User: A tryptophan sits on one strand of a largely hydrophobic sheet in NusG, a bacterial transcription antitermination protein. How does this nanobody meet that surface?

Target: MEKSWYVVHTYSGYENKVKTNLEKRVETMGMTDKIFRILVPMEEETEVKNGQKKTAMKKVFPGYVLAEMVMTDDSWYVVRNTPGVTGFVGSTAPIKTDSAAS

Starting nanobody: QVQLVESGGGLVQAGGSLRLSCAASGRTSSLIAMGWFRQAPGKEREFVAVVVLSNGDADYAHSVKGRFTISRDNAKNTVYLQMNSLKPEDTAVYYCAVVDPYYTGEGKLYWGQGTQVTVSS

Expert: All structures and binding effects here are computed predictions, not experimental findings. With each chain numbered sequentially, binder Ile32 and Val52 rest against that tryptophan, target Trp5. The nanobody's framework Phe37 and Phe47 cover target Phe61, and its Arg45 forms a salt bridge with target Glu43.

User: Call the best design so far the template. In CDR2, Asp57 and Ala58 graze target Val89; in CDR3, Leu109 contacts target Pro41, Met42 and Val60. How does a design with Asp57→Thr, Ala58→Thr and Leu109→Ala fare?

Expert: About equally in the predictions, so the template stays. Ala109 keeps only target Val60, while Thr57 reaches target Gly90. Gains and losses may cancel.

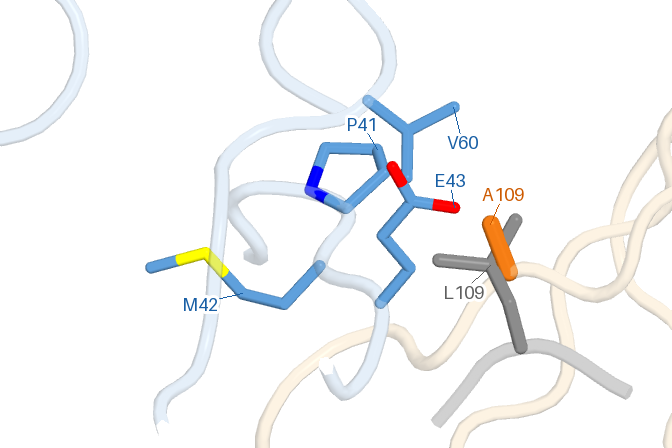
Leu109→Ala, old side chain gray and new orange, beside target Pro41, Met42 and Val60 in blue. Dashes in these pictures mark polar contacts in a single prediction; the text counts only contacts that most of the models share.

User: CDR3's Glu106 and Lys108 brush target Leu39 and Met42, respectively. With Glu106→Asn and Lys108→Thr, does the nanobody bind less or more avidly?

Expert: About equally avidly, as modelled. Both replacements only skim the target, which probably explains the indifference.

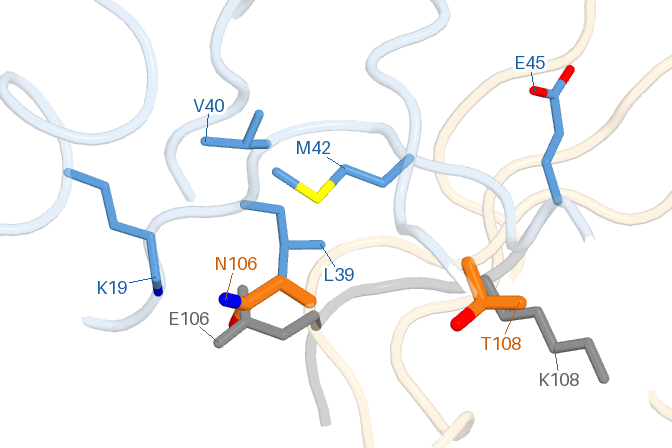
Glu106→Asn and Lys108→Thr near target Lys19, Leu39, Val40 and Met42.

User: Does binding survive Ile32→Met, in CDR1 against target Trp5, together with Leu109→Asn, against target Pro41, Met42 and Val60?

Expert: No, predicted binding weakens. No reliable arrangement emerges to explain why, though polar asparagine may suit that greasy patch poorly.

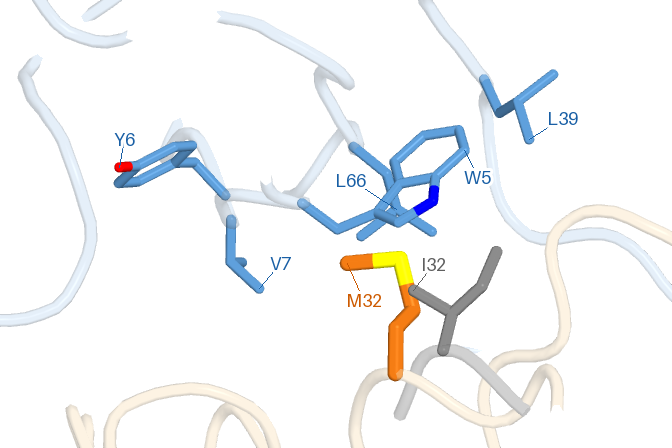
Ile32→Met beside target Trp5, Leu39 and Leu66.

User: Binder Asp57 skims target Tyr6 and Val89, and CDR3's Pro101 leans on target Arg37. Do Asp57→Ile and Pro101→Ala raise, lower or preserve binding?

Expert: They raise predicted binding, and this becomes the template. Ile57 settles against target Tyr6 and Val89, plausibly suiting them better than a charge does. Ala101 touches target Trp5 and makes a backbone hydrogen bond to target Arg37. Either mutation could be responsible.

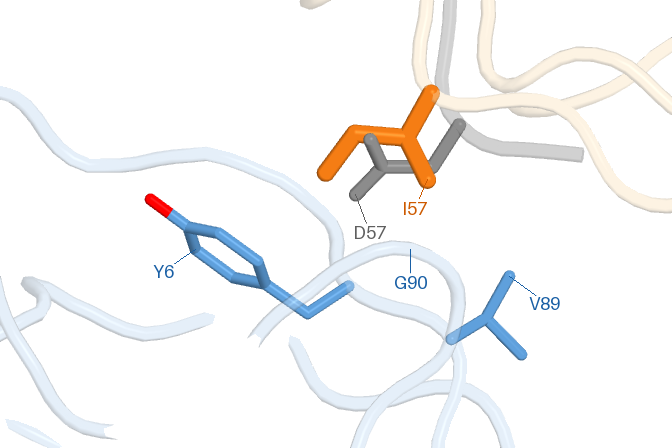
Asp57→Ile beside target Tyr6, Val89 and Gly90.

User: CDR2's Asp59 hydrogen-bonds to target His9 and Tyr64, while CDR3's Gly107 pairs backbones with target Val40 and Met42. Do Asp59→Gly and Gly107→Pro gain affinity?

Expert: No, predicted affinity falls sharply, leaving no dependable bound structure. Glycine lacks aspartate's carboxylate and proline lacks a backbone NH, so both sets of bonds may suffer.

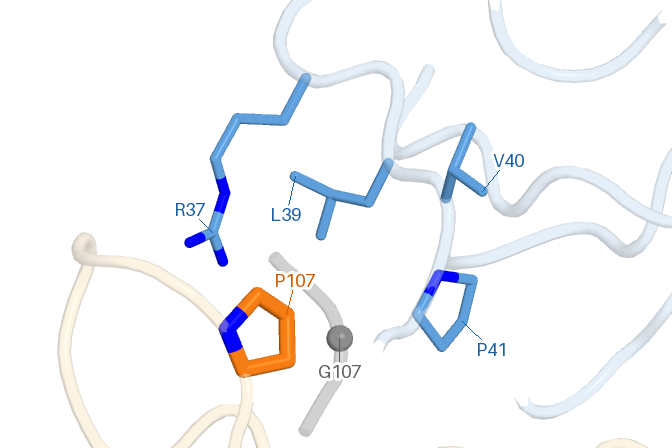
Gly107→Pro near target Leu39, Val40 and Pro41.

User: CDR2's Val50 touches target Phe61. Does Val50→Phe strengthen the hold?

Expert: Yes, modelled binding strengthens, and the template takes it. Phe50 reaches target Val7, Phe61 and Tyr64. The ring probably fills hydrophobic space that valine leaves open.

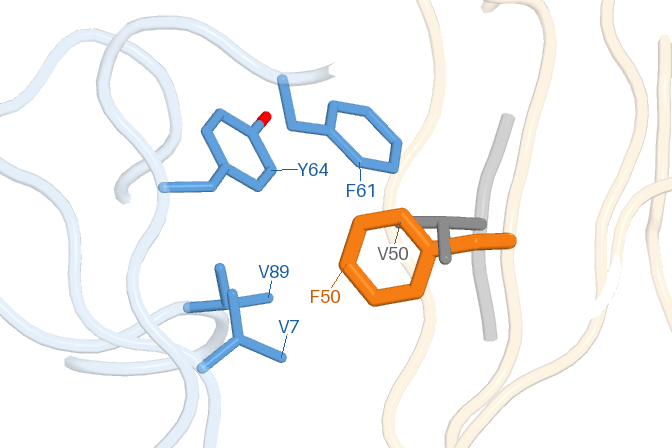
Val50→Phe among target Val7, Phe61 and Tyr64.

User: How does Gly107→Glu fare alone, at the backbone pairing with target Val40 and Met42?

Expert: It is predicted to fare worse. Glu107 lies against target Leu39, but the pairing disappears, as does binder Leu109's backbone bond to target Met42. This close approach seems to favor glycine's small size and flexibility.

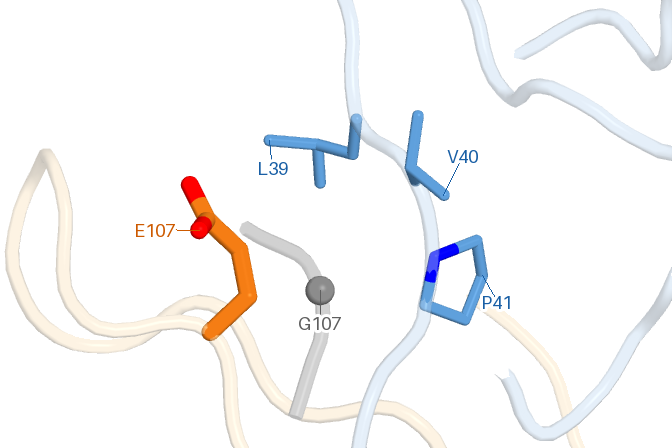
Gly107→Glu beside target Leu39, Val40 and Pro41.

User: Binder Ile57 contacts target Tyr6 and Val89; CDR3's Tyr102 has no lasting partner. Is binding less or more avid with Ile57→Val and Tyr102→Asn?

Expert: Less avid, by prediction. The shorter Val57 loses target Tyr6, a plausible cause, although Asn102, also without a partner, could affect the loop indirectly.

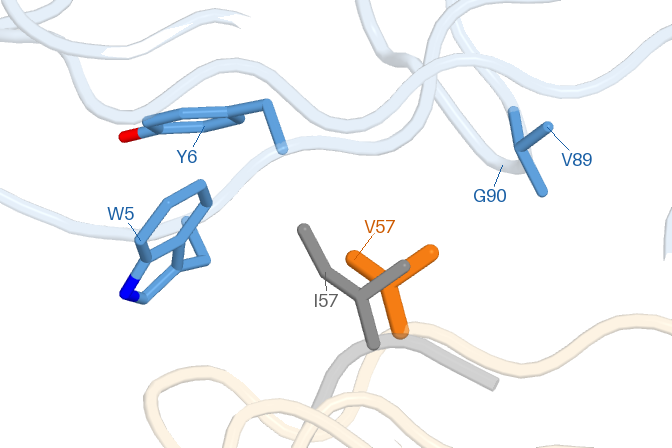
Ile57→Val beside target Tyr6 and Val89.

User: Binder Ile32 touches target Trp5 and Leu66, and Phe50 spans target Val7, Phe61 and Tyr64. Does binding survive Ile32→Leu, Phe50→Val and Tyr102→Gly intact?

Expert: No, computed binding weakens greatly. Leu32 keeps the same partners, but neither Val50 nor Gly102 holds a contact. Removing the helpful ring at 50 probably explains part of the drop.

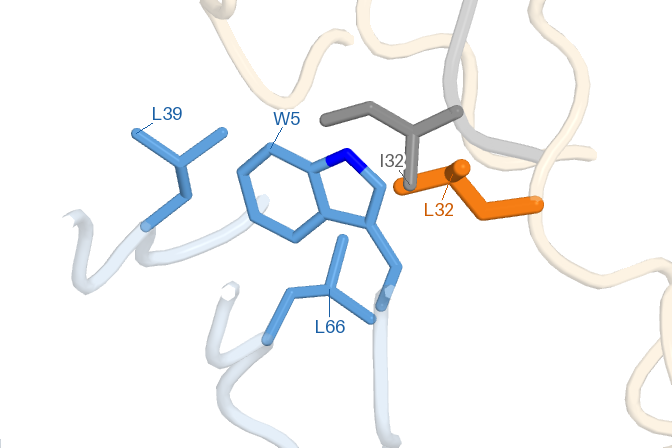
Ile32→Leu beside target Trp5, Leu39 and Leu66.

User: Binder Glu106 now rests on target Met42, and Leu109 on target Pro41 and Val60. Do Glu106→Tyr and Leu109→Ala raise, lower or preserve binding?

Expert: They raise it in the model, and both join the template. Tyr106 lies against target Met42 and Met57, while Ala109 retains target Val60 and the backbone bond to Met42. Aromatic rings suit methionine, making tyrosine the likelier contributor, though it is not tried alone.

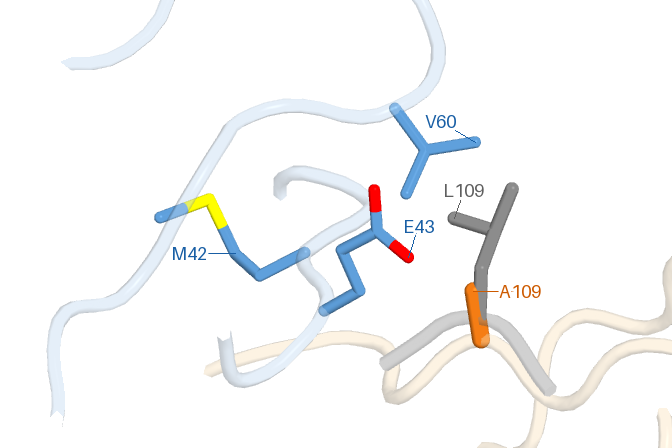
Leu109→Ala near target Met42, Glu43 and Val60, with the old binder laid onto the new pose.

User: In CDR3, Val99 contacts target Pro41, Phe61 and Leu66, Gly105 grazes target Lys19 and Leu39, and Gly107 pairs with the target backbone. Do Val99→Met, Gly105→Trp and Gly107→Phe gain affinity?

Expert: No, expected affinity drops steeply. Met99 and Trp105 make only glancing contacts. Phe107 keeps the pairing and adds target Trp5, Leu39, Pro41 and Leu66, so added contacts are no guarantee. Lost packing at 99 or loop strain may outweigh them.

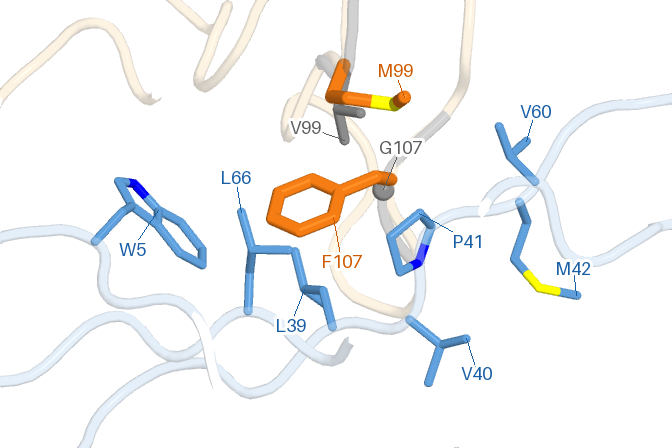
Gly107→Phe and Val99→Met among target Trp5, Leu39, Pro41 and Leu66.

User: Binder Ile32 and Ala101 both touch target Trp5. Do Ile32→Leu and Ala101→Trp strengthen the hold?

Expert: No, predicted binding gets much weaker. Leu32 keeps its partners; Trp101 leans on target Arg37 but loses the backbone bond and target Trp5. Bulk at 101 may be the trouble, though leucine is not cleared.

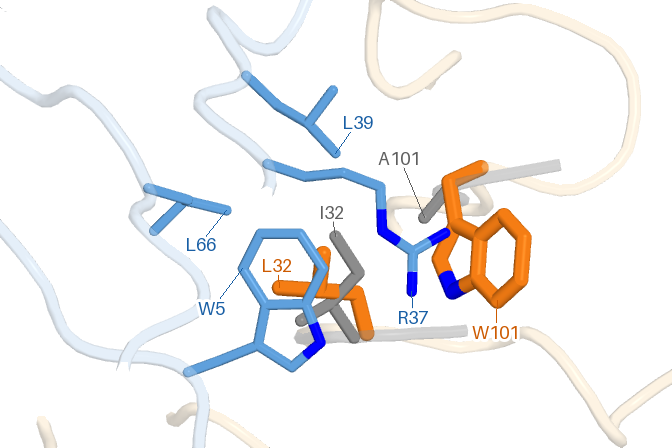
Ile32→Leu and Ala101→Trp near target Trp5, Arg37 and Leu66.

User: CDR2's Val51 makes no persistent target contact. How does Val51→Pro fare?

Expert: Worse, as computed. Pro51 reaches target Val7, but the nanobody shifts, and its Ser54 and Asn55 lose their hydrogen bonds to target Ser4. Proline probably distorts the backbone supporting them.

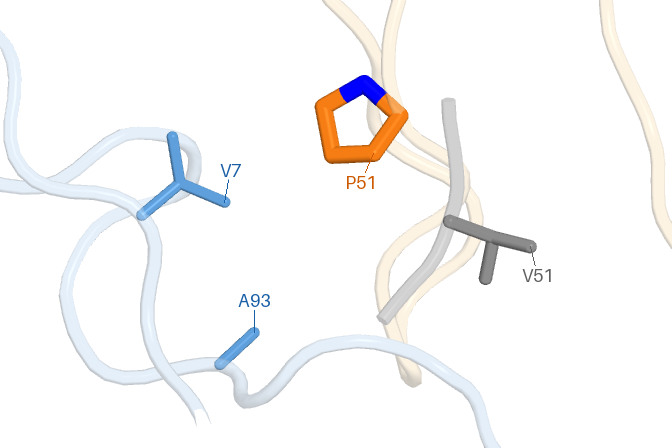
Val51→Pro near target Val7 and Ala93.

User: Binder Ile32 meets target Trp5 and Leu66, and Phe50 meets target Val7 and Tyr64. Is binding less or more avid with Ile32→Phe and Phe50→Met?

Expert: Far less avid, the model predicts. Phe32 adds target Leu39, while Met50 trades target Tyr64 for Phe61. Crowding at 32 or losing the ring at 50 could each contribute.

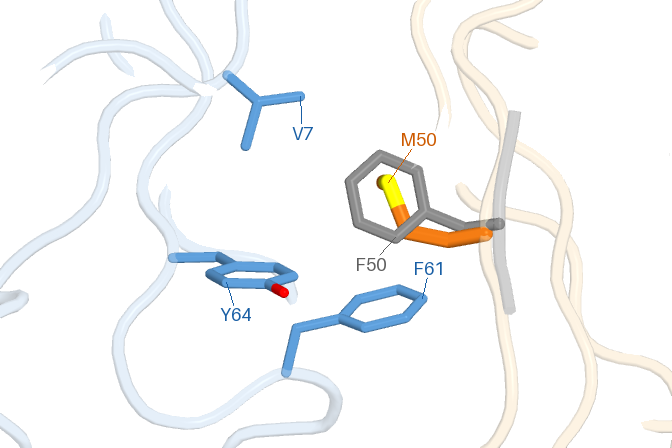
Phe50→Met among target Val7, Phe61 and Tyr64.

User: Does binding survive Tyr106→Met, against target Met42 and Met57, together with Gly107→Ile at the backbone pairing?

Expert: No, modelled binding weakens severely. Met106 only brushes target Met57, and Ile107 touches target Leu39 and Pro41 without the pairing. CDR3 apparently loses two neighboring anchors.

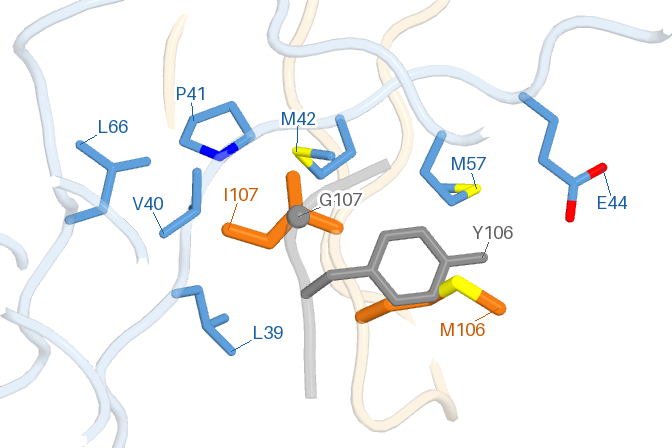
Gly107→Ile and Tyr106→Met near target Leu39, Pro41, Met42 and Met57.

User: Binder Gly105 skims target Lys19 and Leu39. Does Gly105→Leu raise, lower or preserve binding?

Expert: It roughly preserves predicted binding, and the template stays. Leucine makes the same faint contacts, suggesting spare room but little to grip.

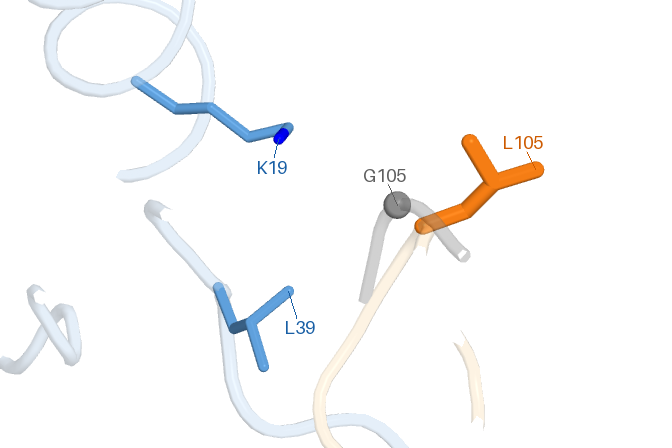
Gly105→Leu near target Lys19 and Leu39.

User: In CDR2, Val52 touches target Trp5, Gly56 has no stable partner, and Asp59 hydrogen-bonds to target Tyr64. Do Val52→Thr, Gly56→Lys and Asp59→Tyr gain affinity?

Expert: No, computed affinity is much reduced. The nanobody shifts: Lys56 pairs with target Ile95, Thr52 only grazes target Trp5 and Val7, and Tyr59 meets target Val7 and Val89 without the Tyr64 bond. Binder Phe50 loses target Val7 and Tyr64, so the new contacts seem to cost better ones.

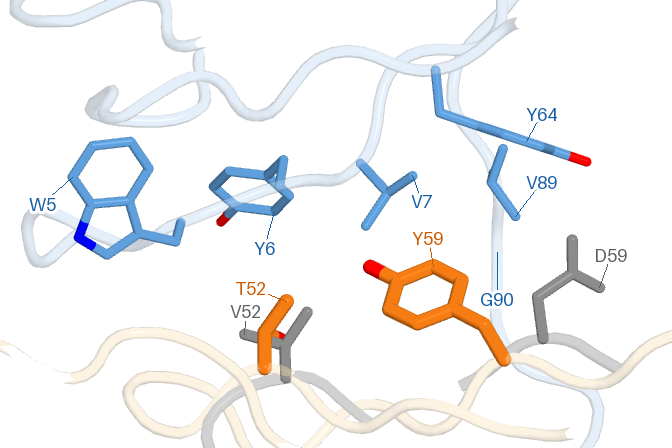
Asp59→Tyr and Val52→Thr near target Trp5, Val7, Tyr64 and Val89.

User: CDR1's Leu31 lacks a regular partner, Gly105 skims target Lys19 and Leu39, and Lys108 brushes target Met42. Do Leu31→Asn, Gly105→Leu and Lys108→Tyr strengthen the hold?

Expert: Yes, predicted binding strengthens, and all three enter the template. Tyr108 hydrogen-bonds to target Glu44 and lies against it and target Met57. Contacts at 31 and 105 are unchanged, and Leu105 alone is neutral, so tyrosine's ring and hydroxyl are the likeliest cause, though Asn31 could contribute.

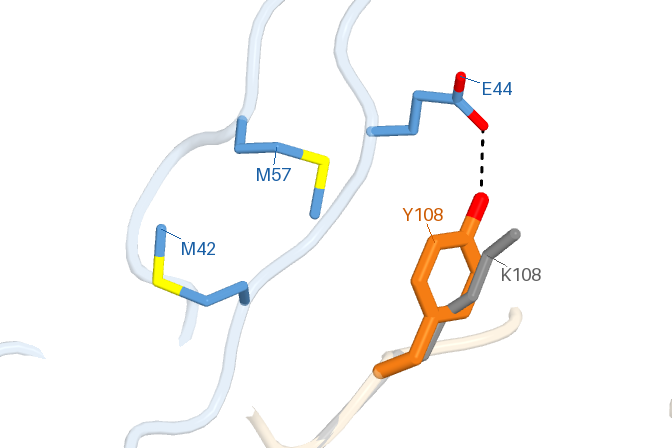
Lys108→Tyr beside target Met42, Glu44 and Met57.

User: Which design is best overall?

Expert: This template, predicted to bind far better than the start, with a confidently modelled interface. It carries Leu31→Asn, Val50→Phe, Asp57→Ile, Pro101→Ala, Gly105→Leu, Glu106→Tyr, Lys108→Tyr and Leu109→Ala.

Its sequence: QVQLVESGGGLVQAGGSLRLSCAASGRTSSNIAMGWFRQAPGKEREFVAFVVLSNGIADYAHSVKGRFTISRDNAKNTVYLQMNSLKPEDTAVYYCAVVDAYYTLYGYAYWGQGTQVTVSS

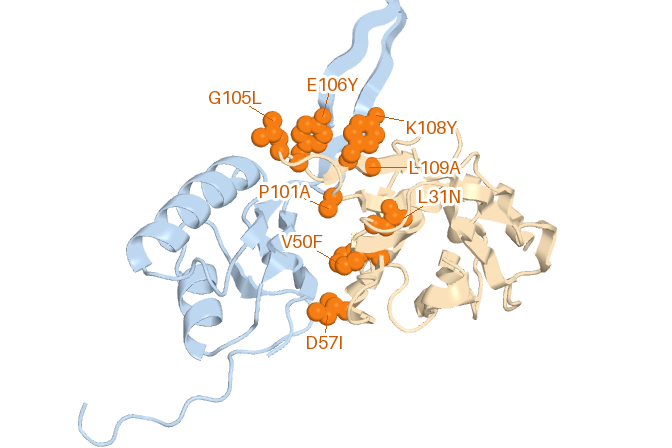
The whole final complex, target pale blue and binder pale orange, with side chains that differ from the start as orange spheres.

User: What does this target want from a binder?

Expert: The predictions favor fitted hydrophobic cover for its sheet: an aromatic ring at binder 50 against target Val7, Phe61 and Tyr64, isoleucine at 57 against target Tyr6 and Val89, and the binder's modestly sized Ile32, Val52 and Ala101 around target Trp5. In CDR3 they favor glycine at 107, pairing with the backbone of target Val40 and Met42, flanked by tyrosines reaching target Met42, Glu44 and Met57. The best design also keeps its framework contacts, Val99 against target Pro41, and hydrogen bonds from its Ser54, Asn55 and Asp59.

They disfavor proline at binder 51 and every replacement tried for Gly107. Designs that alter Ile32 or Asp59, or put bulk at 99 or 101, also lose, but those mutations come in combinations, so their individual costs are uncertain.